The target is the polymerase beta nucleotidyltransferase domain-containing protein from Bacteria candidate phyla.

Target sequence: MSKADVKKIVKKYAKNLHKSDFPFSAIYLFGSHVTGKARKWSDIDVAVISNKLKGNKEKNILRLWQLRRDIDTRIEPLGFTVREFQNDEDPMVYEIRKTGIRIM

Starting binder sequence: GLESLSPELREAVLSLARAYIRAMGGEDLTYEEPIEVVLYQERNHRVRARARGLTPEEAEEEFIRELAAYEARLRAQ

Predicted complex (target, then binder):
């Protein structure tokens, strides 16, 4: 599966979040599909930057996983508030900012 | 997966997965999907804990406490 195909999948996921009243400030693709190490069964790592995660974090994380169902079940969403995404001491934030692709 | 976890961590993961199923009415999620969510959280926790200098044992103990807190908040909602 090409990087272009993965980007299309992530754009569909972002549109589904919007349609489902899950607001976000940014969506990033990161991980093996960006670094060129992806295999045919590799997960699609998606960072969702959203202040909706300030409240009811546990339920909203589950909601992100529910909203992948009709898009692609390889999507593994990782959520950050805007403030959390500014913390470059988080190794995941560092990776996403350094190597990720902003889709939305 | 589950089989690679210590017995204590495995039970905590399953307990939270069951709480997720109940929170969603039990009909919207398969048993495997809630487990996938919690296992993903466990992987991310290990990465973050190691960056903070925690040993694997300390990371596991911390994550088990976090899972219990997550479950309590989820049940209260």
């Amino acid at each position: 599966m090409s990087k272009a195909d993965v980007k299309k999948i992530v754009k569909k996921y972002a549109k589904n979040l919007h349609k489902s009243d899950f607001p976000f400030s940014a969506i990033y693709l990161f991980g093996s599909h960006v670094t060129g190490k992806a295999r045919k069964w590799s997960d699609i790592d998606v960072a969702v930057i959203s202040n909706k995660l300030k409240g009811n974090k546990e339920k909203n994380i589950l909601r992100l996983w529910q909203l992948r169902r009709d898009i692609d079940t390889r999507i593994e969403p990782l959520g950050f508030t805007v403030r959390e995404f500014q913390n470059d001491e988080d190794p995941m934030v560092y990776e996403i900012r350094k190597t990720g692709i902003r889709i939305m | 997966g589950l089989e690679s976890l210590s017995p204590e961590l495995r039970e905590a993961v399953l307990s939270l997965a069951r709480a997720y199923i109940r929170a969603m009415g039990g009909e919207d999620l398969t048993y495997e999907e809630p487990i996938e969510v919690v296992l993903y959280q466990e992987r991310n926790h290990r990465v973050r804990a190691r960056a903070r200098g925690l040993t694997p044992e300390e990371a596991e103990e911390e994550f088990i406490r976090e899972l219990a807190a997550y479950e309590a908040r989820l049940r209260a909602q």

Every structure and every effect on binding described here is a computational prediction, not a measurement.

The first variant makes the substitution R48→F in the starting binder, which serves as the reference until a variant outranks it. R48, on binder helix 2, forms a salt bridge with target D90 and rests against target P91 and M92. With R48→F, affinity will probably stay about where it is, so the reference stands. F48 still covers P91 and M92, but the salt bridge is gone, and binder V47 and A51 lose touch with M92 and P91, respectively. The ring's nonpolar surface may offset these losses.

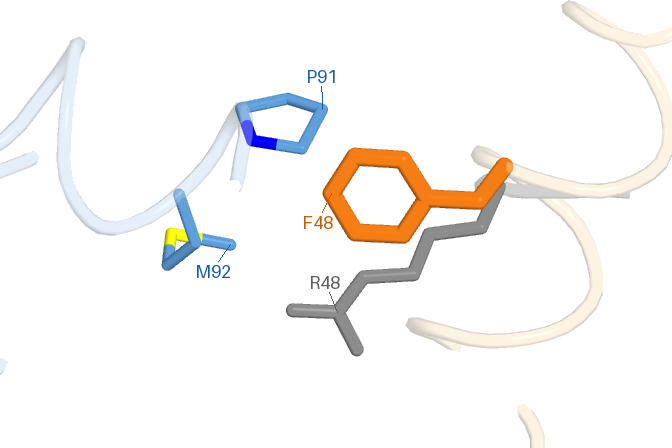
R48→F near target P91 and M92, with the old binder laid onto the new pose, the old side chain in gray, the new one in orange and target residues in blue. Each close-up shows one of several predicted models, with close polar atoms joined by dashes; the text counts only contacts that most of the models share.

D28→R reverses a charge in a binder loop, where the backbone of D28 hydrogen-bonds to target R69. The substitution is predicted to be a large loss for binding and is dropped. The variant has no reliable modelled placement on the target. Repulsion between the new arginine and R69 is a plausible cause.

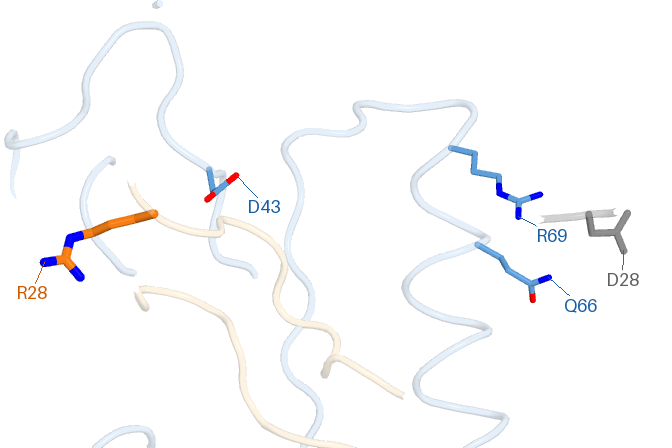
D28→R laid onto the reference pose, with target D43, Q66 and R69.

A51→F enlarges a small side chain on binder helix 2 that lies against target P91. Following this substitution, the target is expected to be bound far more weakly than by the reference, and alanine stays. No convincing complex emerges, perhaps because a phenyl ring cannot fit where a methyl group meets the proline.

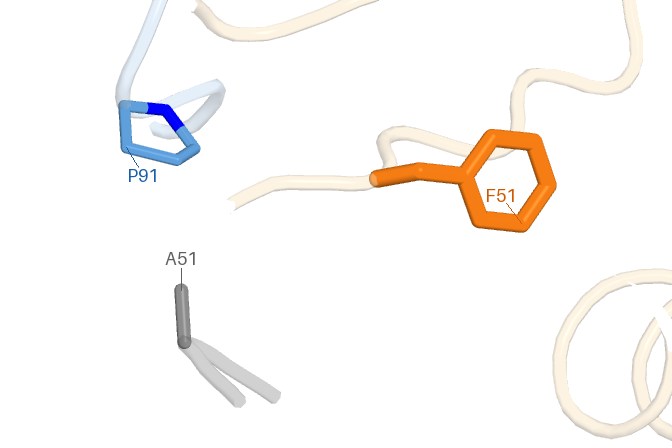
A51→F laid onto the reference pose, with target P91.

R43→N replaces an arginine on binder helix 2 that forms a salt bridge with target E76. Against the reference, it is predicted to leave a much poorer binder, and it is not kept. How this variant would dock is uncertain. Asparagine is neutral and much shorter, so it probably supplies neither the charge nor the reach needed to pair with E76.

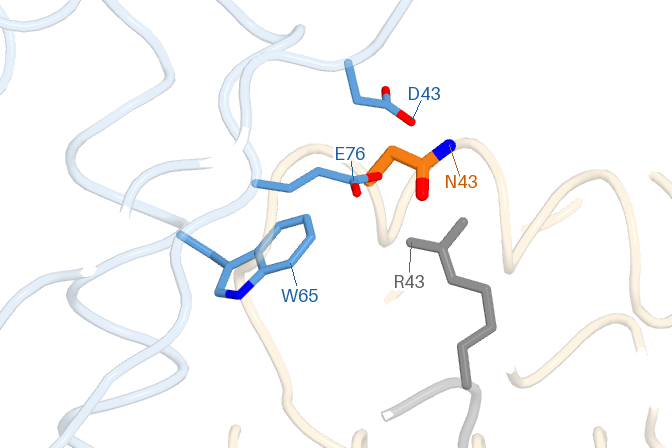
R43→N laid onto the reference pose, with target D43, W65 and E76.

R48→Y returns to the binder arginine that pairs with target D90 and covers P91 and M92. Predicted affinity is greatly diminished versus the reference, so R48 remains. The model yields no dependable binding arrangement. Loss of the salt bridge alone is an unlikely explanation, since phenylalanine is tolerated here. Tyrosine's extra hydroxyl may be hard to accommodate against this largely nonpolar patch.

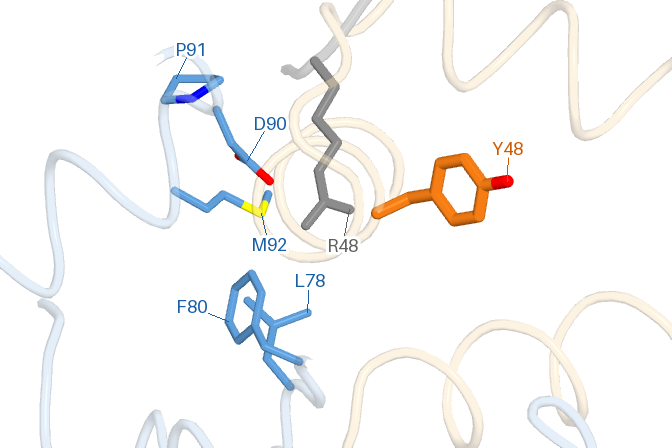
R48→Y laid onto the reference pose, with target L78, F80, D90, P91 and M92.

On binder helix 1, M24→I alters a residue that leans on target L62. Carrying it, the binder is expected to bind worse than the reference, and methionine is retained. With no well-defined complex to inspect, the reason is tentative: isoleucine branches close to the backbone and may fit less readily than the longer, flexible methionine.

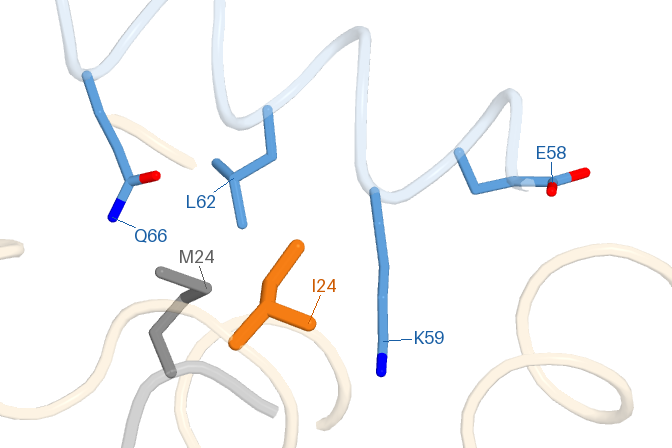
M24→I laid onto the reference pose, with target E58, K59, L62 and Q66.

L74→F places a ring on binder helix 3, where leucine only grazes target K59. In this event, affinity will probably hold steady, and the reference is unchanged. F74 lies against target E58, while binder E33 gains packing against target R69. These added contacts appear to contribute little on balance.

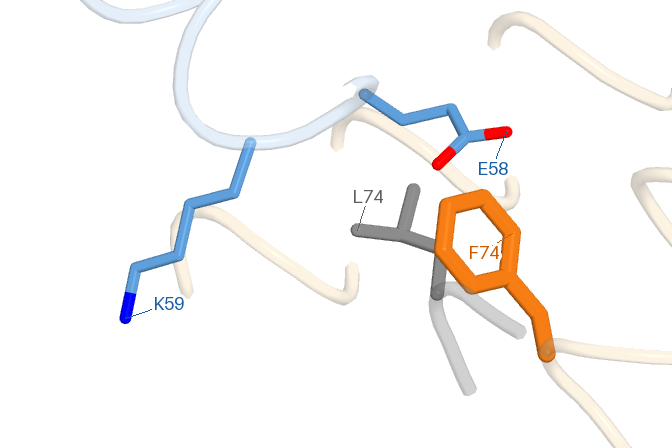
L74→F with target E58 and K59.

E33→R reverses the charge of a residue on binder helix 2 that forms a salt bridge with target R69. By the prediction, this is a heavy loss for binding, and it is set aside. The binder's position on the target is left unresolved. The likely reason is that an attraction between opposite charges becomes a repulsion between arginines.

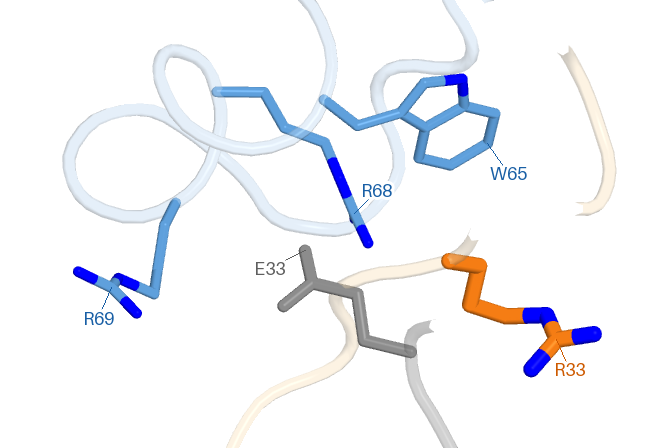
E33→R with target W65, R68 and R69.

V37→G removes a side chain on binder helix 2 that nestles against target L62 and W65. After this substitution, the target should be bound far less well than by the reference, according to the model, so valine stays. No trustworthy docking results. Glycine probably leaves a gap in the nonpolar contact, and its flexibility may also destabilize the helix.

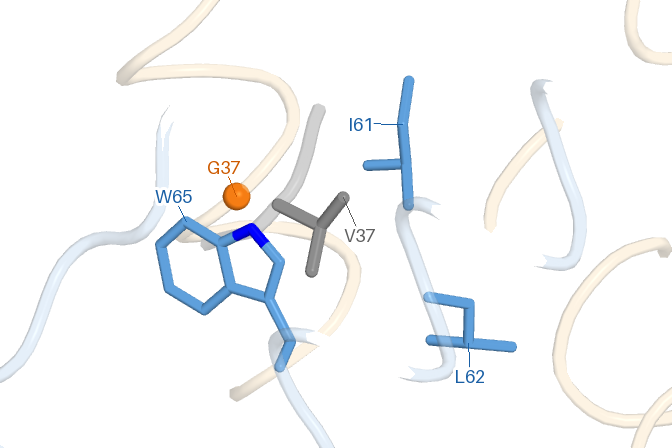
V37→G laid onto the reference pose, with target I61, L62 and W65.

D28→S puts a small, neutral side chain at the binder loop position whose backbone bonds to target R69. Compared with the reference, predicted binding is essentially unchanged, and the substitution is not adopted. S28 makes only glancing contact with R69, which suggests that the aspartate's negative charge is dispensable.

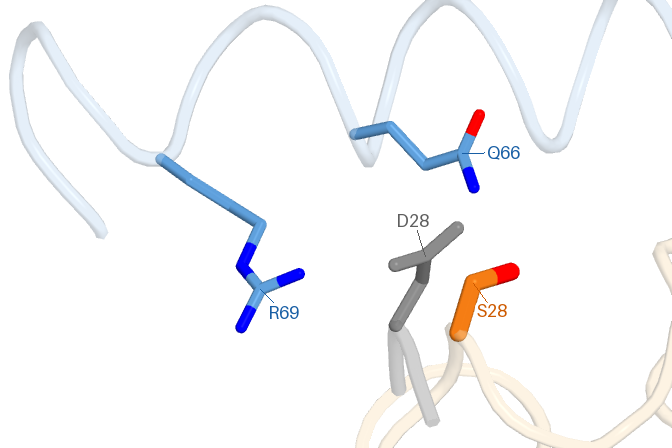
D28→S with target Q66 and R69.

D28→I gives the same binder position, with its backbone bond to target R69, a branched nonpolar side chain. Computed affinity improves over the reference, and this variant becomes the new reference. I28 settles against target L62. Because serine removes the charge without benefit, the gain probably comes from this added hydrophobic contact.

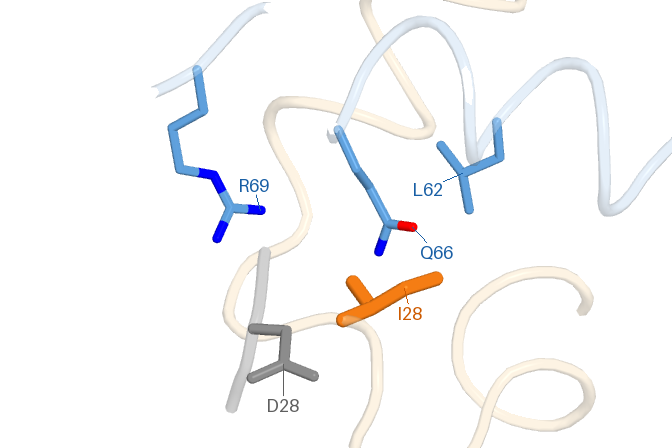
D28→I with target L62, Q66 and R69.

With I28 in place, V37→Y enlarges the binder valine that touches target L62 and W65. The binder carrying it is predicted to bind far worse than the reference, and it is discarded. Y37 reaches target I61 as well as L62 and W65, and binder E33 also meets W65. However, binder Y20 loses a hydrogen bond to the backbone of target E58, and binder V47 and R48 part from target M92 and P91, respectively. The bulky ring seems to gain local contact by shifting the rest of the interface.

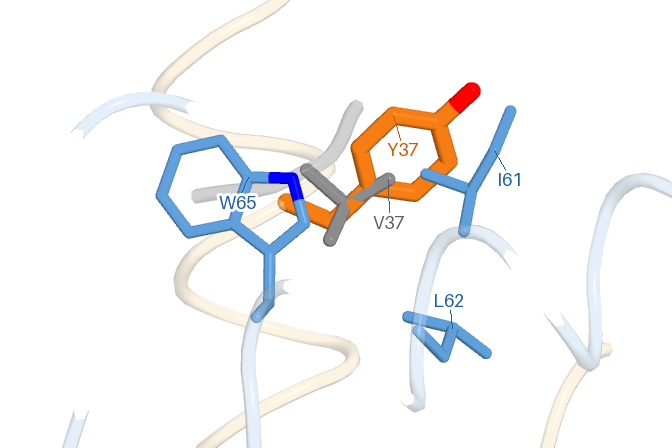
V37→Y with target I61, L62 and W65.

Y40→L replaces a ring on binder helix 2 that spans target W65, E76 and L78. With leucine here, affinity will probably decrease, so tyrosine is kept. L40 touches only W65, and binder R48 loses contact with target M92. Leucine is apparently too short to cover the surface that the broad, flat ring bridges.

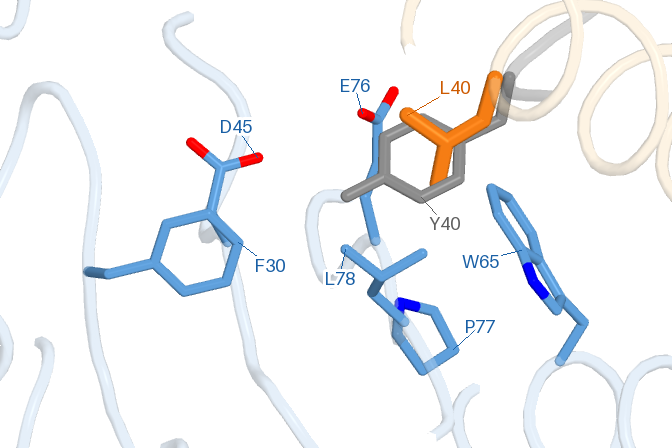
Y40→L with target F30, D45, W65, E76, P77 and L78.

L74→Y changes the leucine on binder helix 3, which in the present reference contacts target E58 and K59. As modelled, it is a loss for binding and is not carried forward. Y74 finds no lasting contact with the target. Binder Y70 gains a hydrogen bond to E58, but binder R73 loses its salt bridge to that residue and binder Y20 its bond to the E58 backbone. This rearrangement may account for the loss. Phenylalanine is tolerated in a different background, so the hydroxyl cannot be singled out.

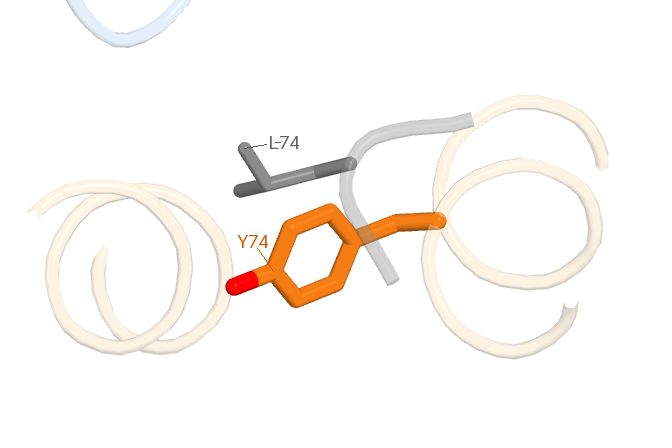
L74→Y with the old binder laid onto the new pose and no target residue near enough to be drawn.

Y20→F removes a hydroxyl from binder helix 1, where Y20 lies against target E58 and L62 and hydrogen-bonds to the E58 backbone. Following the substitution, the target is predicted to be held less tightly than by the reference, and Y20 remains. F20 preserves the packing but lacks the hydrogen bond, which suggests that the hydroxyl is useful in this background.

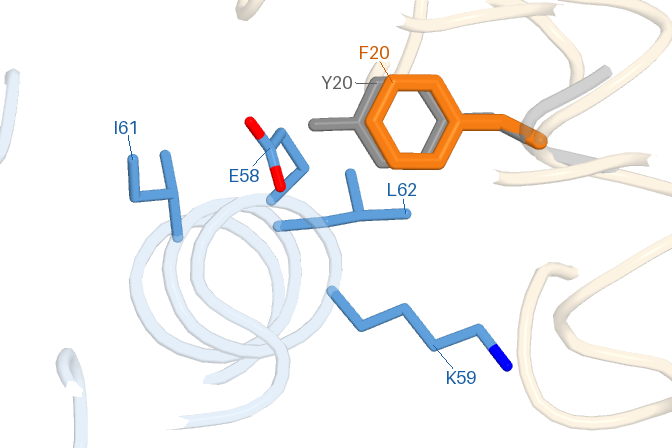
Y20→F with target E58, K59, I61 and L62.

N44→V exchanges a polar residue on binder helix 2, in contact with target M92, for a nonpolar one of similar size. Against the reference, it is predicted to make a much better binder, and the variant with I28 and V44 becomes the reference. V44 contacts target L78 as well as M92, and binder Q77 gains a hydrogen bond to the backbone of target K59. Leucine and methionine side chains offer an amide little in return for shedding water, so valine probably suits this patch better.

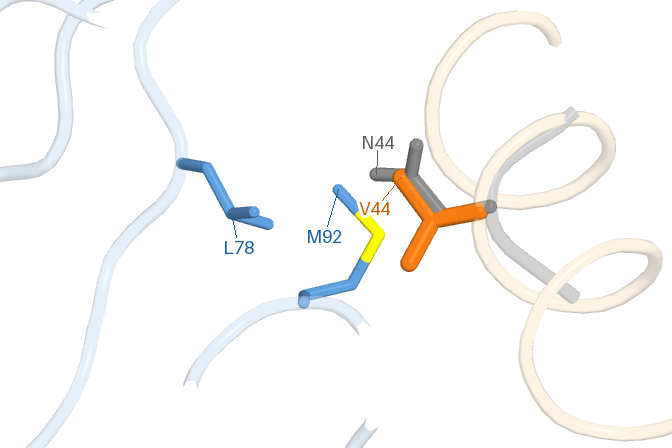
N44→V with target L78 and M92.

Y70→E introduces an acid on binder helix 3, where the tyrosine rests on target E58. Expected affinity is diminished relative to the reference, and the substitution is rejected. E70 still touches E58, bringing negative charges close together. Binder Y20 loses its bond to the E58 backbone, and binder E33 and V37 lose contact with target Q66 and L62, respectively. Repulsion probably loosens this side of the interface.

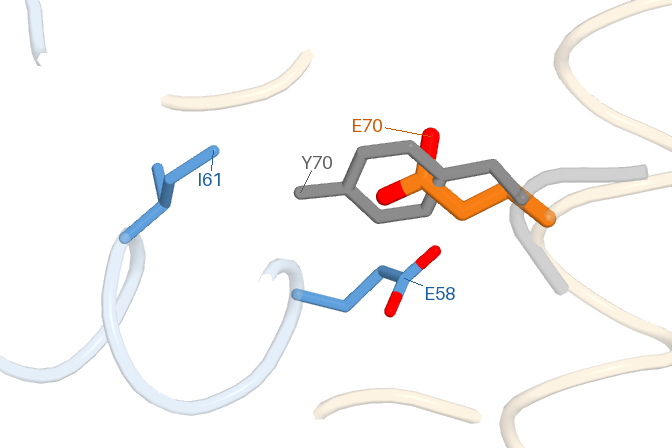
Y70→E with target E58 and I61.

P34→F replaces a proline early in binder helix 2 that touches target L62. Carrying it, the binder is predicted to bind better than the reference, and the substitution is kept. F34 also lies against L62, while binder I28 gains packing against target K59 and Q66 and a hydrogen bond from its backbone to Q66. In exchange, binder Y20 gives up its bond and packing with target E58, and the backbone of binder A23 loses a hydrogen bond to target K59. The larger ring, or the removal of proline's backbone constraint, may help seat the neighbouring loop.

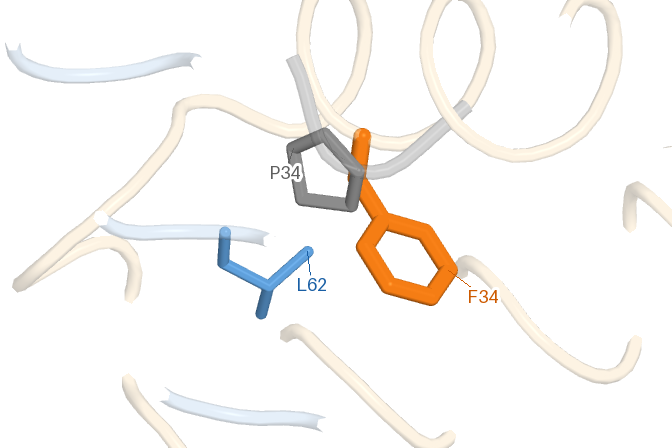
P34→F with target L62.

The best design of the series combines D28→I, N44→V and P34→F. It is predicted to bind far better than the starting binder, and its interface is modelled with confidence.

Final binder sequence: GLESLSPELREAVLSLARAYIRAMGGEILTYEEFIEVVLYQERVHRVRARARGLTPEEAEEEFIRELAAYEARLRAQ

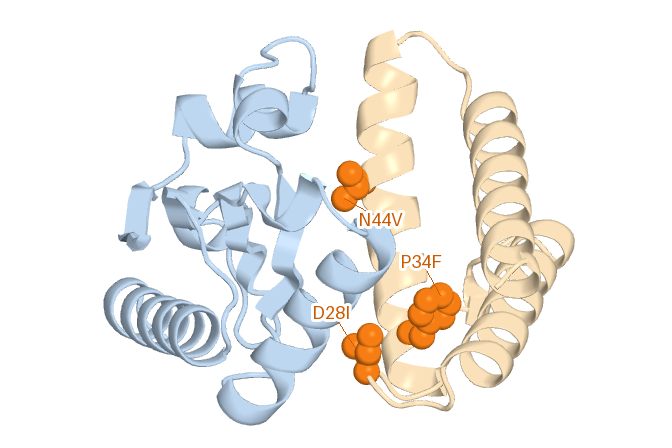
The whole final complex, with the target in pale blue, the binder in pale orange and the side chains that differ from the start as orange spheres.

For this target, the predictions favor a binder that covers two nonpolar patches, chiefly with helix 2. Around target L62 and W65, binder Y20, I28, L29, F34 and V37 supply hydrophobic surface. Around target L78, P91 and M92, that role falls to binder V44, V47, A51 and the long side chain of R48, with the ring of Y40 linking the patches. Size matters alongside chemistry: valine is preferred to both glycine and tyrosine at binder position 37, a compact nonpolar residue suits 44, and alanine fares much better than phenylalanine at 51.

Around these patches, the predictions favor complementary charges. Binder E33 and E36 pair with target R69 and R68, and binder R43, R48 and R73 pair with target E76, D90 and E58. Of those substituted, E33 and R43 appear important, whereas R48 can give way to phenylalanine, though not to tyrosine. The changes to avoid are positive charge near target R69, negative charge beside target E58, leucine in place of binder Y40, isoleucine at binder position 24 and tyrosine at 74. The hydroxyl of binder Y20 appears to help while it reaches the target backbone, although the final design does without that bond.